# A nanobody against the helical face of a DUF305 protein

The starting design was a nanobody (VHH) of 121 residues, modelled against the helices of a DUF305 domain-containing protein from Paeniclostridium. All structures and binding effects described here came from computation, and none was measured in a laboratory.

Target sequence: MKEGMNAAQNTGNVNLDFVLEMIPHHEGGIDMAKAIIKYGTNEDVKKIAQNIVTSQEAQIPLMQQLKAKFEKEPLSTKEDSQNYIKDYDEIKSTMFKEMESVPLTGSADETFLRQMIYHHEGAIAMSKNILKYTQNAKLKSLAENIVTTQSQGVDEMKNLLKTMK

Starting nanobody: QVQLQESGGGLEQPGGSLRLSCATSGVISRFHALGWYRQAPGKQRELVATFVGPNLTFYADFVEGRFTISRDNAKNTVYLQMNGLRPEDTAVYYCHAVGSDYGRPEPIHYWGQGTQVTVSS

Co-folded model of the target and the binder:
Amino acid sequence: MKEGMNAAQNTGNVNLDFVLEMIPHHEGGIDMAKAIIKYGTNEDVKKIAQNIVTSQEAQIPLMQQLKAKFEKEPLSTKEDSQNYIKDYDEIKSTMFKEMESVPLTGSADETFLRQMIYHHEGAIAMSKNILKYTQNAKLKSLAENIVTTQSQGVDEMKNLLKTMK
Amino acid sequence: QVQLQESGGGLEQPGGSLRLSCATSGVISRFHALGWYRQAPGKQRELVATFVGPNLTFYADFVEGRFTISRDNAKNTVYLQMNGLRPEDTAVYYCHAVGSDYGRPEPIHYWGQGTQVTVSS
């Protein structure tokens, strides 16, 4: 697992915490996808991985700009920050447990798909979490986009797995 | 290979308007990102506005509602409508696209040559 997602960020600003957590989450997914492009053998899996790399790298500059903005903003309420972090910790714990549960007995391509599905579901859950709190229109749009596009990606990967049996 | 060609820059007065165009040789609906950056003398290149994927449009905070990005898929062209121009908007404006190359892990970044926008002080 990518160590950039270690202890939850707790700056007191939930918008800032979200981008500080989502950037390394994207970088971890990008790293996994780059590895399978290089070492995988299934061309449809490599196509999915290429789309993940390119689409998630395209979102990082947006998050970097939001990070700089949120660093200058007032803190969230203590209640919102505490509730956000509690839910984030549960999301992260669930994601790591699920990713660790993936058997290593399948092909690298199958292992990648199964782990990336859980990784996407983590990003979806993280995005749904911040949507409960954020009033920033740009962050809301980004989080909604992650939910929509990564849910479509999960469905695509699940369908591909069915064809690999 | 994909080529990007900007036009529409020029000299304008504060409060004026310009419309930048970027003609692309590729199918613009297939880029993962398509938009505009700018670079003022002695400063870092910075994002102005971009489409990301099919459903996300993002504007830098300094835009403050003054600029609008749009596209025409039939003409493979992206636009930046710039209203309420200020002297601090003076920069070279670059069209930018992100795509992929078959079988390669790294995304491909395409840049135009830039178009100068100058707003008198």

Residues are numbered sequentially along each chain, not by an antibody scheme. In the nanobody's CDR1, His32 lay against the target's Thr54 and Ser55 and hydrogen-bonded to Asn51. Val52, Leu56 and Phe58 of CDR2 gathered around the target's Leu62, while framework Asp61 formed salt bridges with the target's Lys69 and Lys138. CDR3 stretched across the target's Lys34, Ile37 and Glu43 and the helix running from Gln50 to Glu57.

Each round tested a nanobody mutation against the baseline, the best design up to that point.

## Loop contacts along the target's helices

Following G99I in round 1, the target was predicted to be bound about as well as by the baseline. Gly99 in CDR3 only grazed the target's Thr54, and isoleucine did no more despite its bulk. Hydrogen bonds appeared from the nanobody's Ser100 to Thr54 and from its Ala60 backbone to Lys138, but they brought no net benefit, and the mutation was not kept.

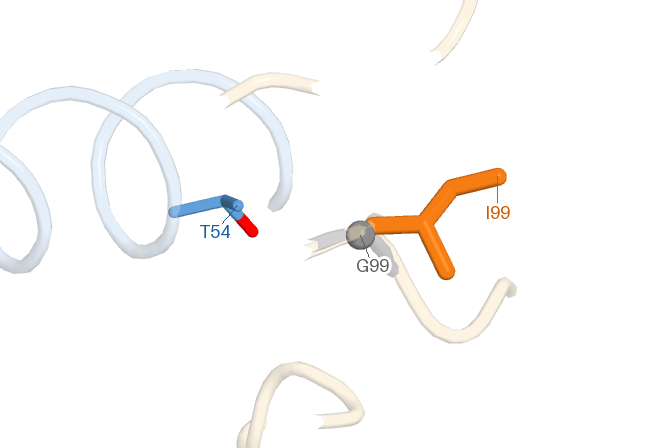
G99I beside the target's Thr54, with the old side chain in gray, the new one in orange and target residues in blue, as in all the close-ups. These views use one predicted model apiece and draw its polar contacts as dashes; the text counts only contacts that most of the models share.

The L56F variant of round 2 probably bound the target less well, according to the prediction. Phenylalanine at this CDR2 position met the same target residues as leucine had: Leu62, Ser141, Leu142 and Asn145. However, the nanobody's Val52 lost its packing against the target's Ala58. The larger, stiffer ring may have displaced the loop without finding new partners. Leu56 stayed.

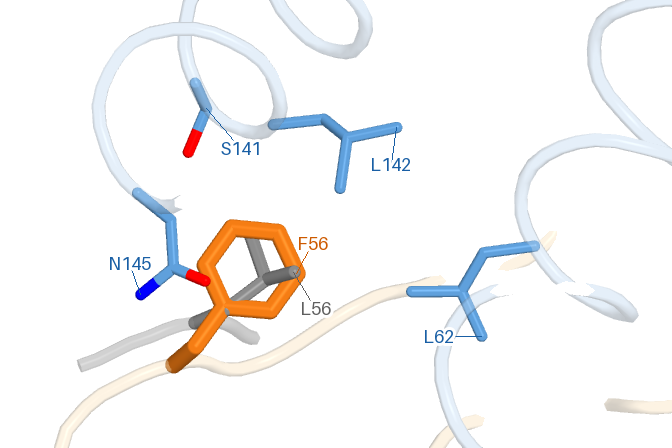
L56F with the target's Leu62, Ser141, Leu142 and Asn145.

Round 3 set E106Q against the baseline, and predicted binding was far weaker. Glu106 in CDR3 had formed a salt bridge with the target's Lys34, while also lying near the like-charged Glu57. Glutamine has nearly the same shape but no charge, and it made only a hydrogen bond to Lys34. The attraction to the lysine apparently mattered more than any repulsion from Glu57, so the glutamate remained.

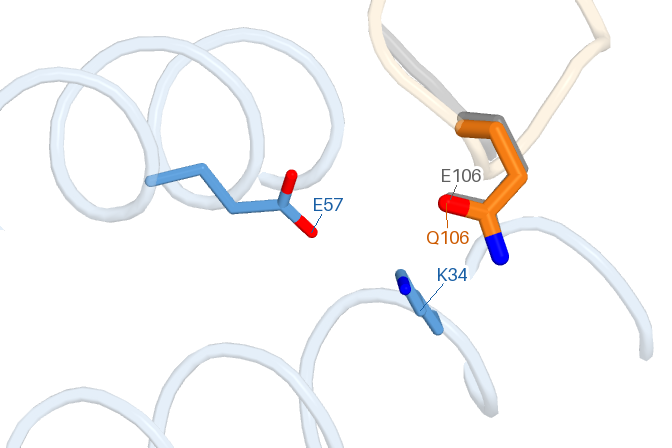
E106Q with the target's Lys34 and Glu57.

In round 4, the model said that H32F greatly weakened the interface. Phenylalanine in CDR1 still rested on the target's Thr54 and Ser55, and it also lay against Asn51, but it could not reproduce histidine's hydrogen bond to that residue. A wholly nonpolar ring seems a poor match for this polar stretch of helix. The baseline kept His32.

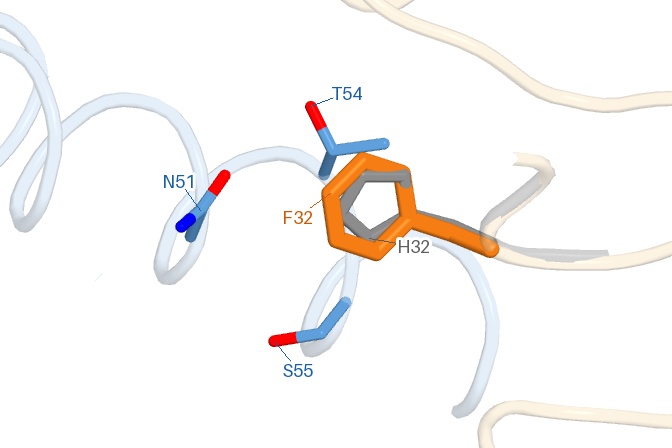
H32F with the target's Asn51, Thr54 and Ser55.

## The surface around the target's Leu62

The F58L variant in round 5 was predicted to lose much of its affinity. Phe58 in CDR2 had spread across the target's Leu62, Gln65, Leu66 and Lys138. With leucine, the complex could not be modelled reliably, so there were no new contacts to compare. Since leucine is also hydrophobic, the result suggested a need for the breadth of an aromatic ring. The mutation was dropped.

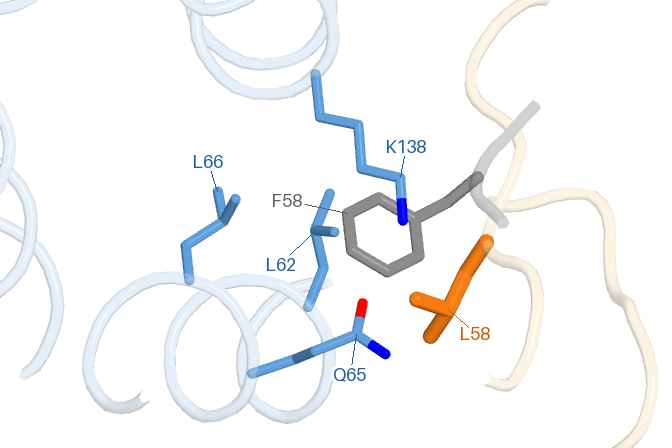
F58L with the target's Leu62, Gln65, Leu66 and Lys138.

Applied in round 6, A33Y yielded a much looser predicted binder and was discarded. Ala33 in CDR1 had made only glancing contact with the target's Ala58, and the tyrosine variant found no convincing placement on the target. There may have been too little room for a large ring, though no dependable structure was available to confirm this.

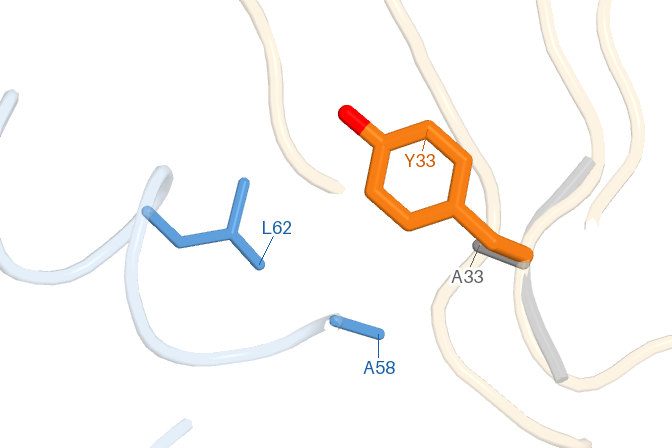
A33Y with the target's Ala58 and Leu62.

## Polar contacts of CDR3 and CDR2

After E106D in round 7, the target was expected to be bound as well as before. Aspartate preserved the salt bridge from CDR3 to the target's Lys34, and the shorter side chain no longer lay close to Glu57. Read alongside E106Q, this suggested that negative charge mattered more than length. With no advantage from the swap, Glu106 stayed.

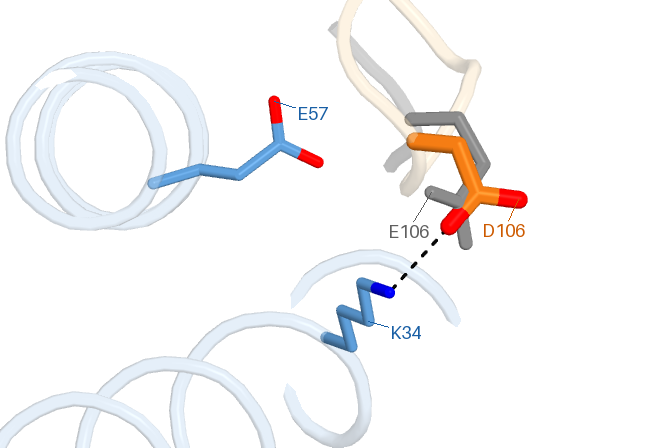
E106D with the target's Lys34 and Glu57.

The S100G variant of round 8 was computed to bind worse. Ser100 in CDR3 had sat against the target's Gln50, whereas glycine merely brushed Gln50 and Thr54. Removing even a small side chain gave up packing, and the added backbone freedom may also have made the loop costlier to order. Serine was retained.

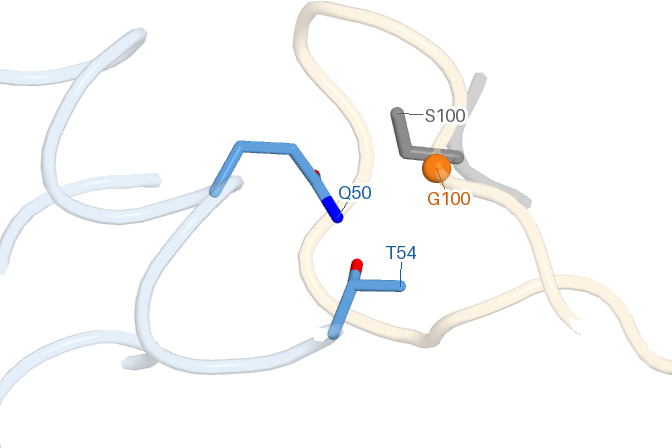
S100G with the target's Gln50 and Thr54.

Compared with the baseline, Y59G in round 9 was far weaker in predicted binding. Tyr59 in CDR2 had hydrogen-bonded to the target's Lys138 through its backbone, yet the glycine variant gave no trustworthy model of the complex. Glycine has the same backbone bonding groups, so the contact alone did not explain the loss. The tyrosine, which was kept, may have steadied the strand that carries positions 58 and 61.

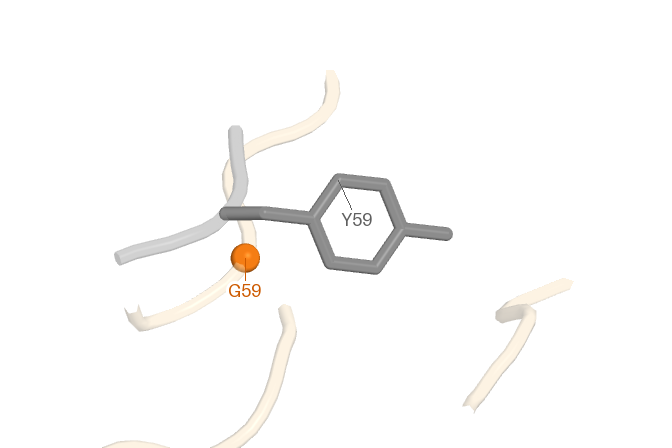
Y59G, with no target residue near enough to be drawn.

## CDR3 and CDR1 beside the target's Gln50 and Thr54

In round 10, the model indicated that G99A strengthened the interface. Like glycine, alanine hardly reached the target's Thr54, but the surrounding CDR3 contacts shifted. Ser100 gained a hydrogen bond to Thr54, and Tyr102 left the target's Glu43 to lie against Gln50 and hydrogen-bond to Asn51. The backbone of the nanobody's Arg104 lost its bond to Gln50.

A methyl group may have settled the loop into a useful shape, with isoleucine's extra bulk offsetting that benefit in round 1. The bond from Ser100 to Thr54 was unlikely to be the whole explanation, because G99I had produced it too. G99A became the baseline.

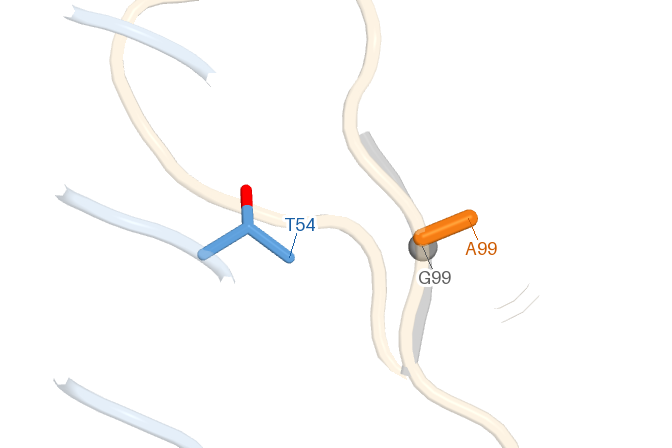
G99A with the target's Thr54.

The R104K variant in round 11 kept its predicted affinity. Arg104 in CDR3 was by then only skimming the target's Gln50. With lysine, the backbone hydrogen bond to Gln50 returned, but the nanobody's Tyr102 lost its contacts with Gln50 and Asn51. These changes may have cancelled out, and the baseline was unchanged.

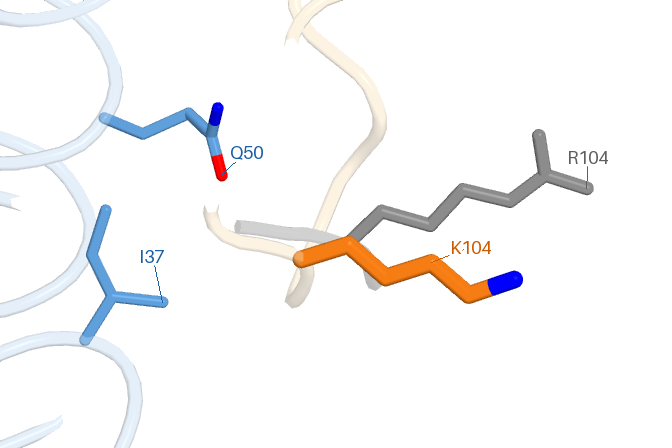
R104K with the target's Ile37 and Gln50.

Applied in round 12, H32Y yielded a binder predicted to be equivalent to the baseline, and it was not adopted. Tyrosine maintained the CDR1 packing on the target's Thr54 and Ser55 and extended it to Ala58, while the nanobody's Ser100 slipped off Gln50.

Tyrosine's hydroxyl may suit this polar surface better than phenylalanine's bare ring. The comparison is imperfect, however, because His32 in this baseline already lacked the Asn51 hydrogen bond that was lost in round 4.

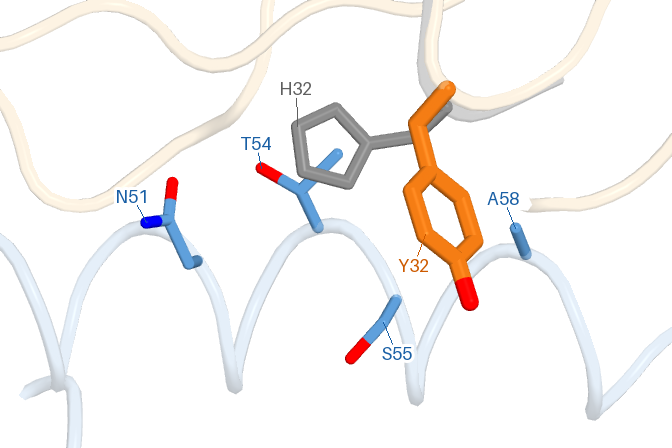
H32Y with the target's Asn51, Thr54, Ser55 and Ala58.

## CDR2 between the target's Gln65 and Lys138

Following F58A in round 13, the target was predicted to be bound far less well. Alanine reached only the target's Leu62, giving up phenylalanine's contacts with Gln65, Leu66 and Lys138. The nanobody's framework also lost the backbone hydrogen bond from Leu47 to Gln65 and the salt bridge from Asp61 to Lys69.

New contacts from His32 to the target's Asn51 and from the Arg104 backbone to Gln50 did not compensate. The ring appeared to help seat the neighboring framework, and the mutation was rejected.

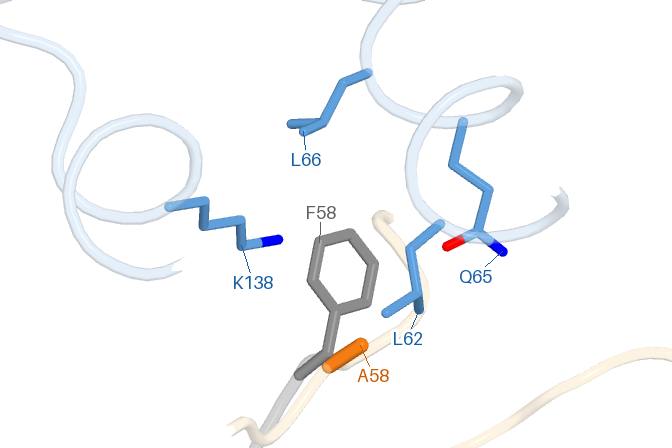
F58A with the target's Leu62, Gln65, Leu66 and Lys138.

The F58W variant of round 14 probably bound better, on the model's estimate. Tryptophan still covered the target's Leu62, Leu66 and Lys138, and it hydrogen-bonded to Gln65, where phenylalanine had only packed. Its indole combines a broad surface with a hydrogen-bond donor, which plausibly suits a hydrophobic patch with a polar rim.

The gain came even though the nanobody's Leu56 drew away from Leu62 and Leu142, and its Ser100 from Gln50. F58W joined G99A in the baseline.

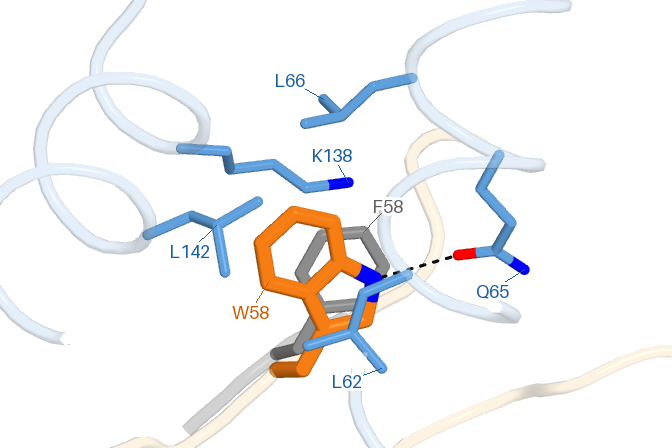
F58W with the target's Leu62, Gln65, Leu66, Lys138 and Leu142.

## CDR3 from the target's Lys34 to Ala58

Round 15 compared E106D with the updated baseline, and predicted binding was equivalent. Aspartate again held the salt bridge to the target's Lys34, although this time it stayed near Glu57, as glutamate did. The shorter acid had thus matched glutamate both with and without that like-charge contact, suggesting that the repulsion was minor. Glu106 remained.

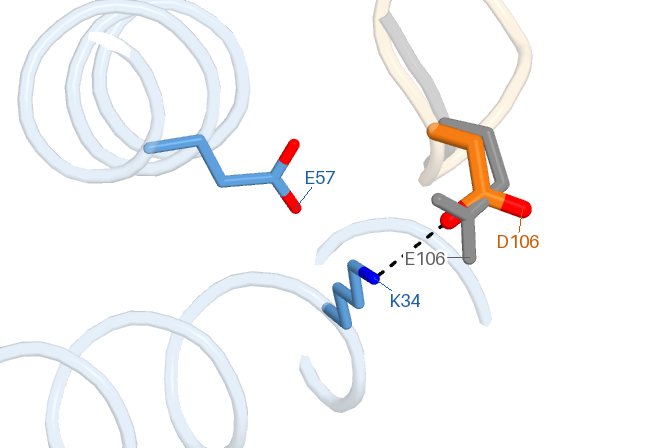
E106D shown with the target's Lys34 and Glu57.

In round 16, the model said that R104K left the interface about as strong as before. Here both arginine and lysine made the backbone hydrogen bond to the target's Gln50, an interaction that needs no particular side chain. The nanobody's Ser100 lost a hydrogen bond to Asn51 at no evident cost. The two basic residues appeared interchangeable, and Arg104 stayed.

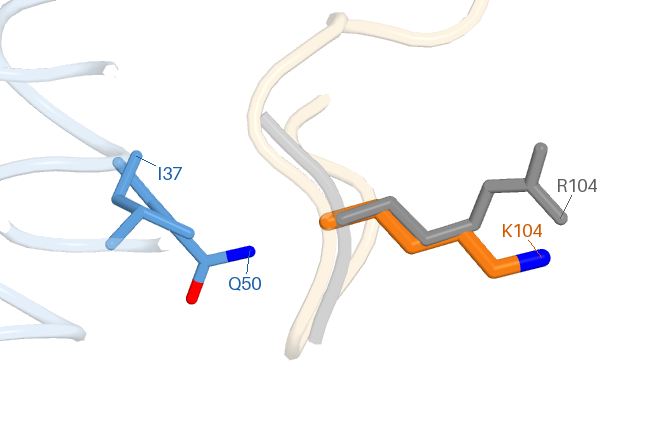
R104K shown with the target's Ile37 and Gln50.

The V98L variant in round 17 gained predicted affinity. Val98 in CDR3 had only just reached the target's Thr54, whereas the longer leucine settled against Thr54, Glu57 and Ala58. It probably filled space that valine had left open along the helix.

The nanobody's His32 also regained its hydrogen bond to Asn51, while Ser100 gave up its own bond to Asn51 and returned to Gln50. V98L was carried forward.

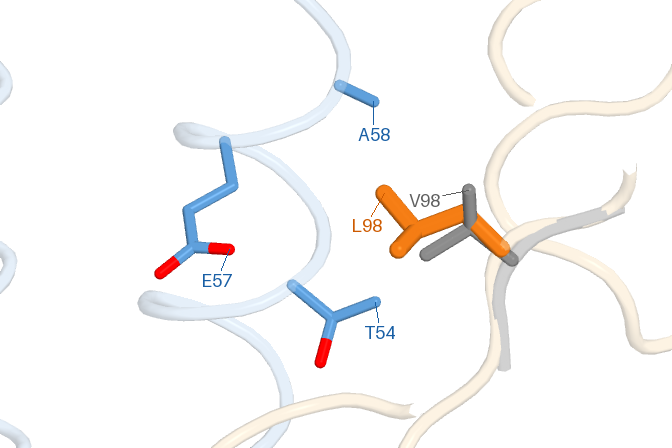
V98L with the target's Thr54, Glu57 and Ala58.

Applied in round 18, G103L yielded a binder expected to match the baseline. Leucine at this CDR3 position made as little contact with the target's Gln50 as glycine had. The nanobody's Ser100 traded packing on Gln50 for a hydrogen bond to its backbone, and the backbone of Tyr102 replaced that of Arg104 as a partner for Gln50. Pro105 lost contact with the target's Lys38. The loop seemed to rearrange without net benefit, so Gly103 was kept.

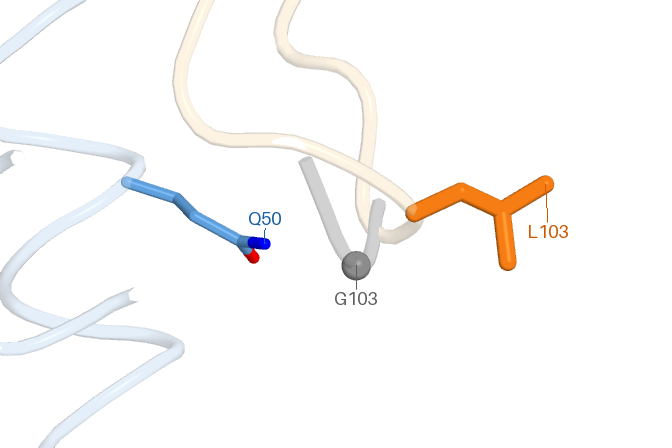
G103L with the target's Gln50.

## The whole interface

The best design was F58W/V98L/G99A. It was predicted to bind far better than the starting nanobody, and its interface was modelled with confidence.

Final nanobody: QVQLQESGGGLEQPGGSLRLSCATSGVISRFHALGWYRQAPGKQRELVATFVGPNLTWYADFVEGRFTISRDNAKNTVYLQMNGLRPEDTAVYYCHALASDYGRPEPIHYWGQGTQVTVSS

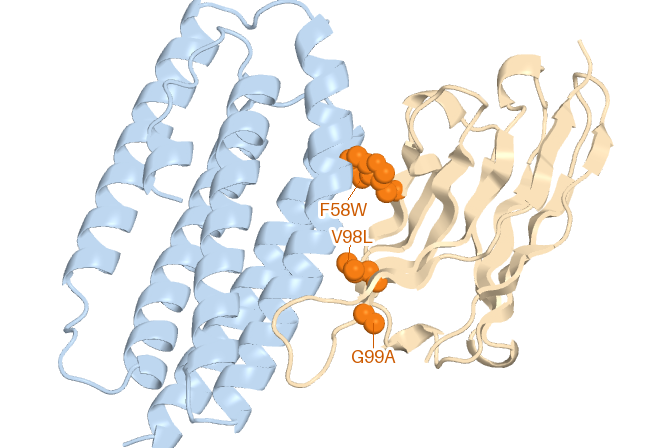
The final complex, with the target in pale blue, the nanobody in pale orange and the side chains that differ from the start as orange spheres.

The predictions favored a large aromatic residue at nanobody position 58, covering the target's Leu62, Leu66 and Lys138. Tryptophan, which also bonded to Gln65, was the best of those tried. In CDR3 they favored leucine at 98 against the target's Thr54 to Ala58 stretch, a small alanine at 99, serine at 100 and either acid at 106 to pair with Lys34. Position 32 suited a ring with a polar group, histidine or tyrosine.

Val52, Asp61, Pro105 and Pro107 of the nanobody also lay in the final interface but were never varied. Position 103 tolerated leucine and position 104 tolerated lysine, neither with a predicted benefit. The predictions argued against shrinking residue 58, neutralizing residue 106, placing glycine at 59 or 100, or introducing phenylalanine at 32 or 56 or tyrosine at 33. Added bulk was most useful where it reached the target's surface, as at positions 58 and 98.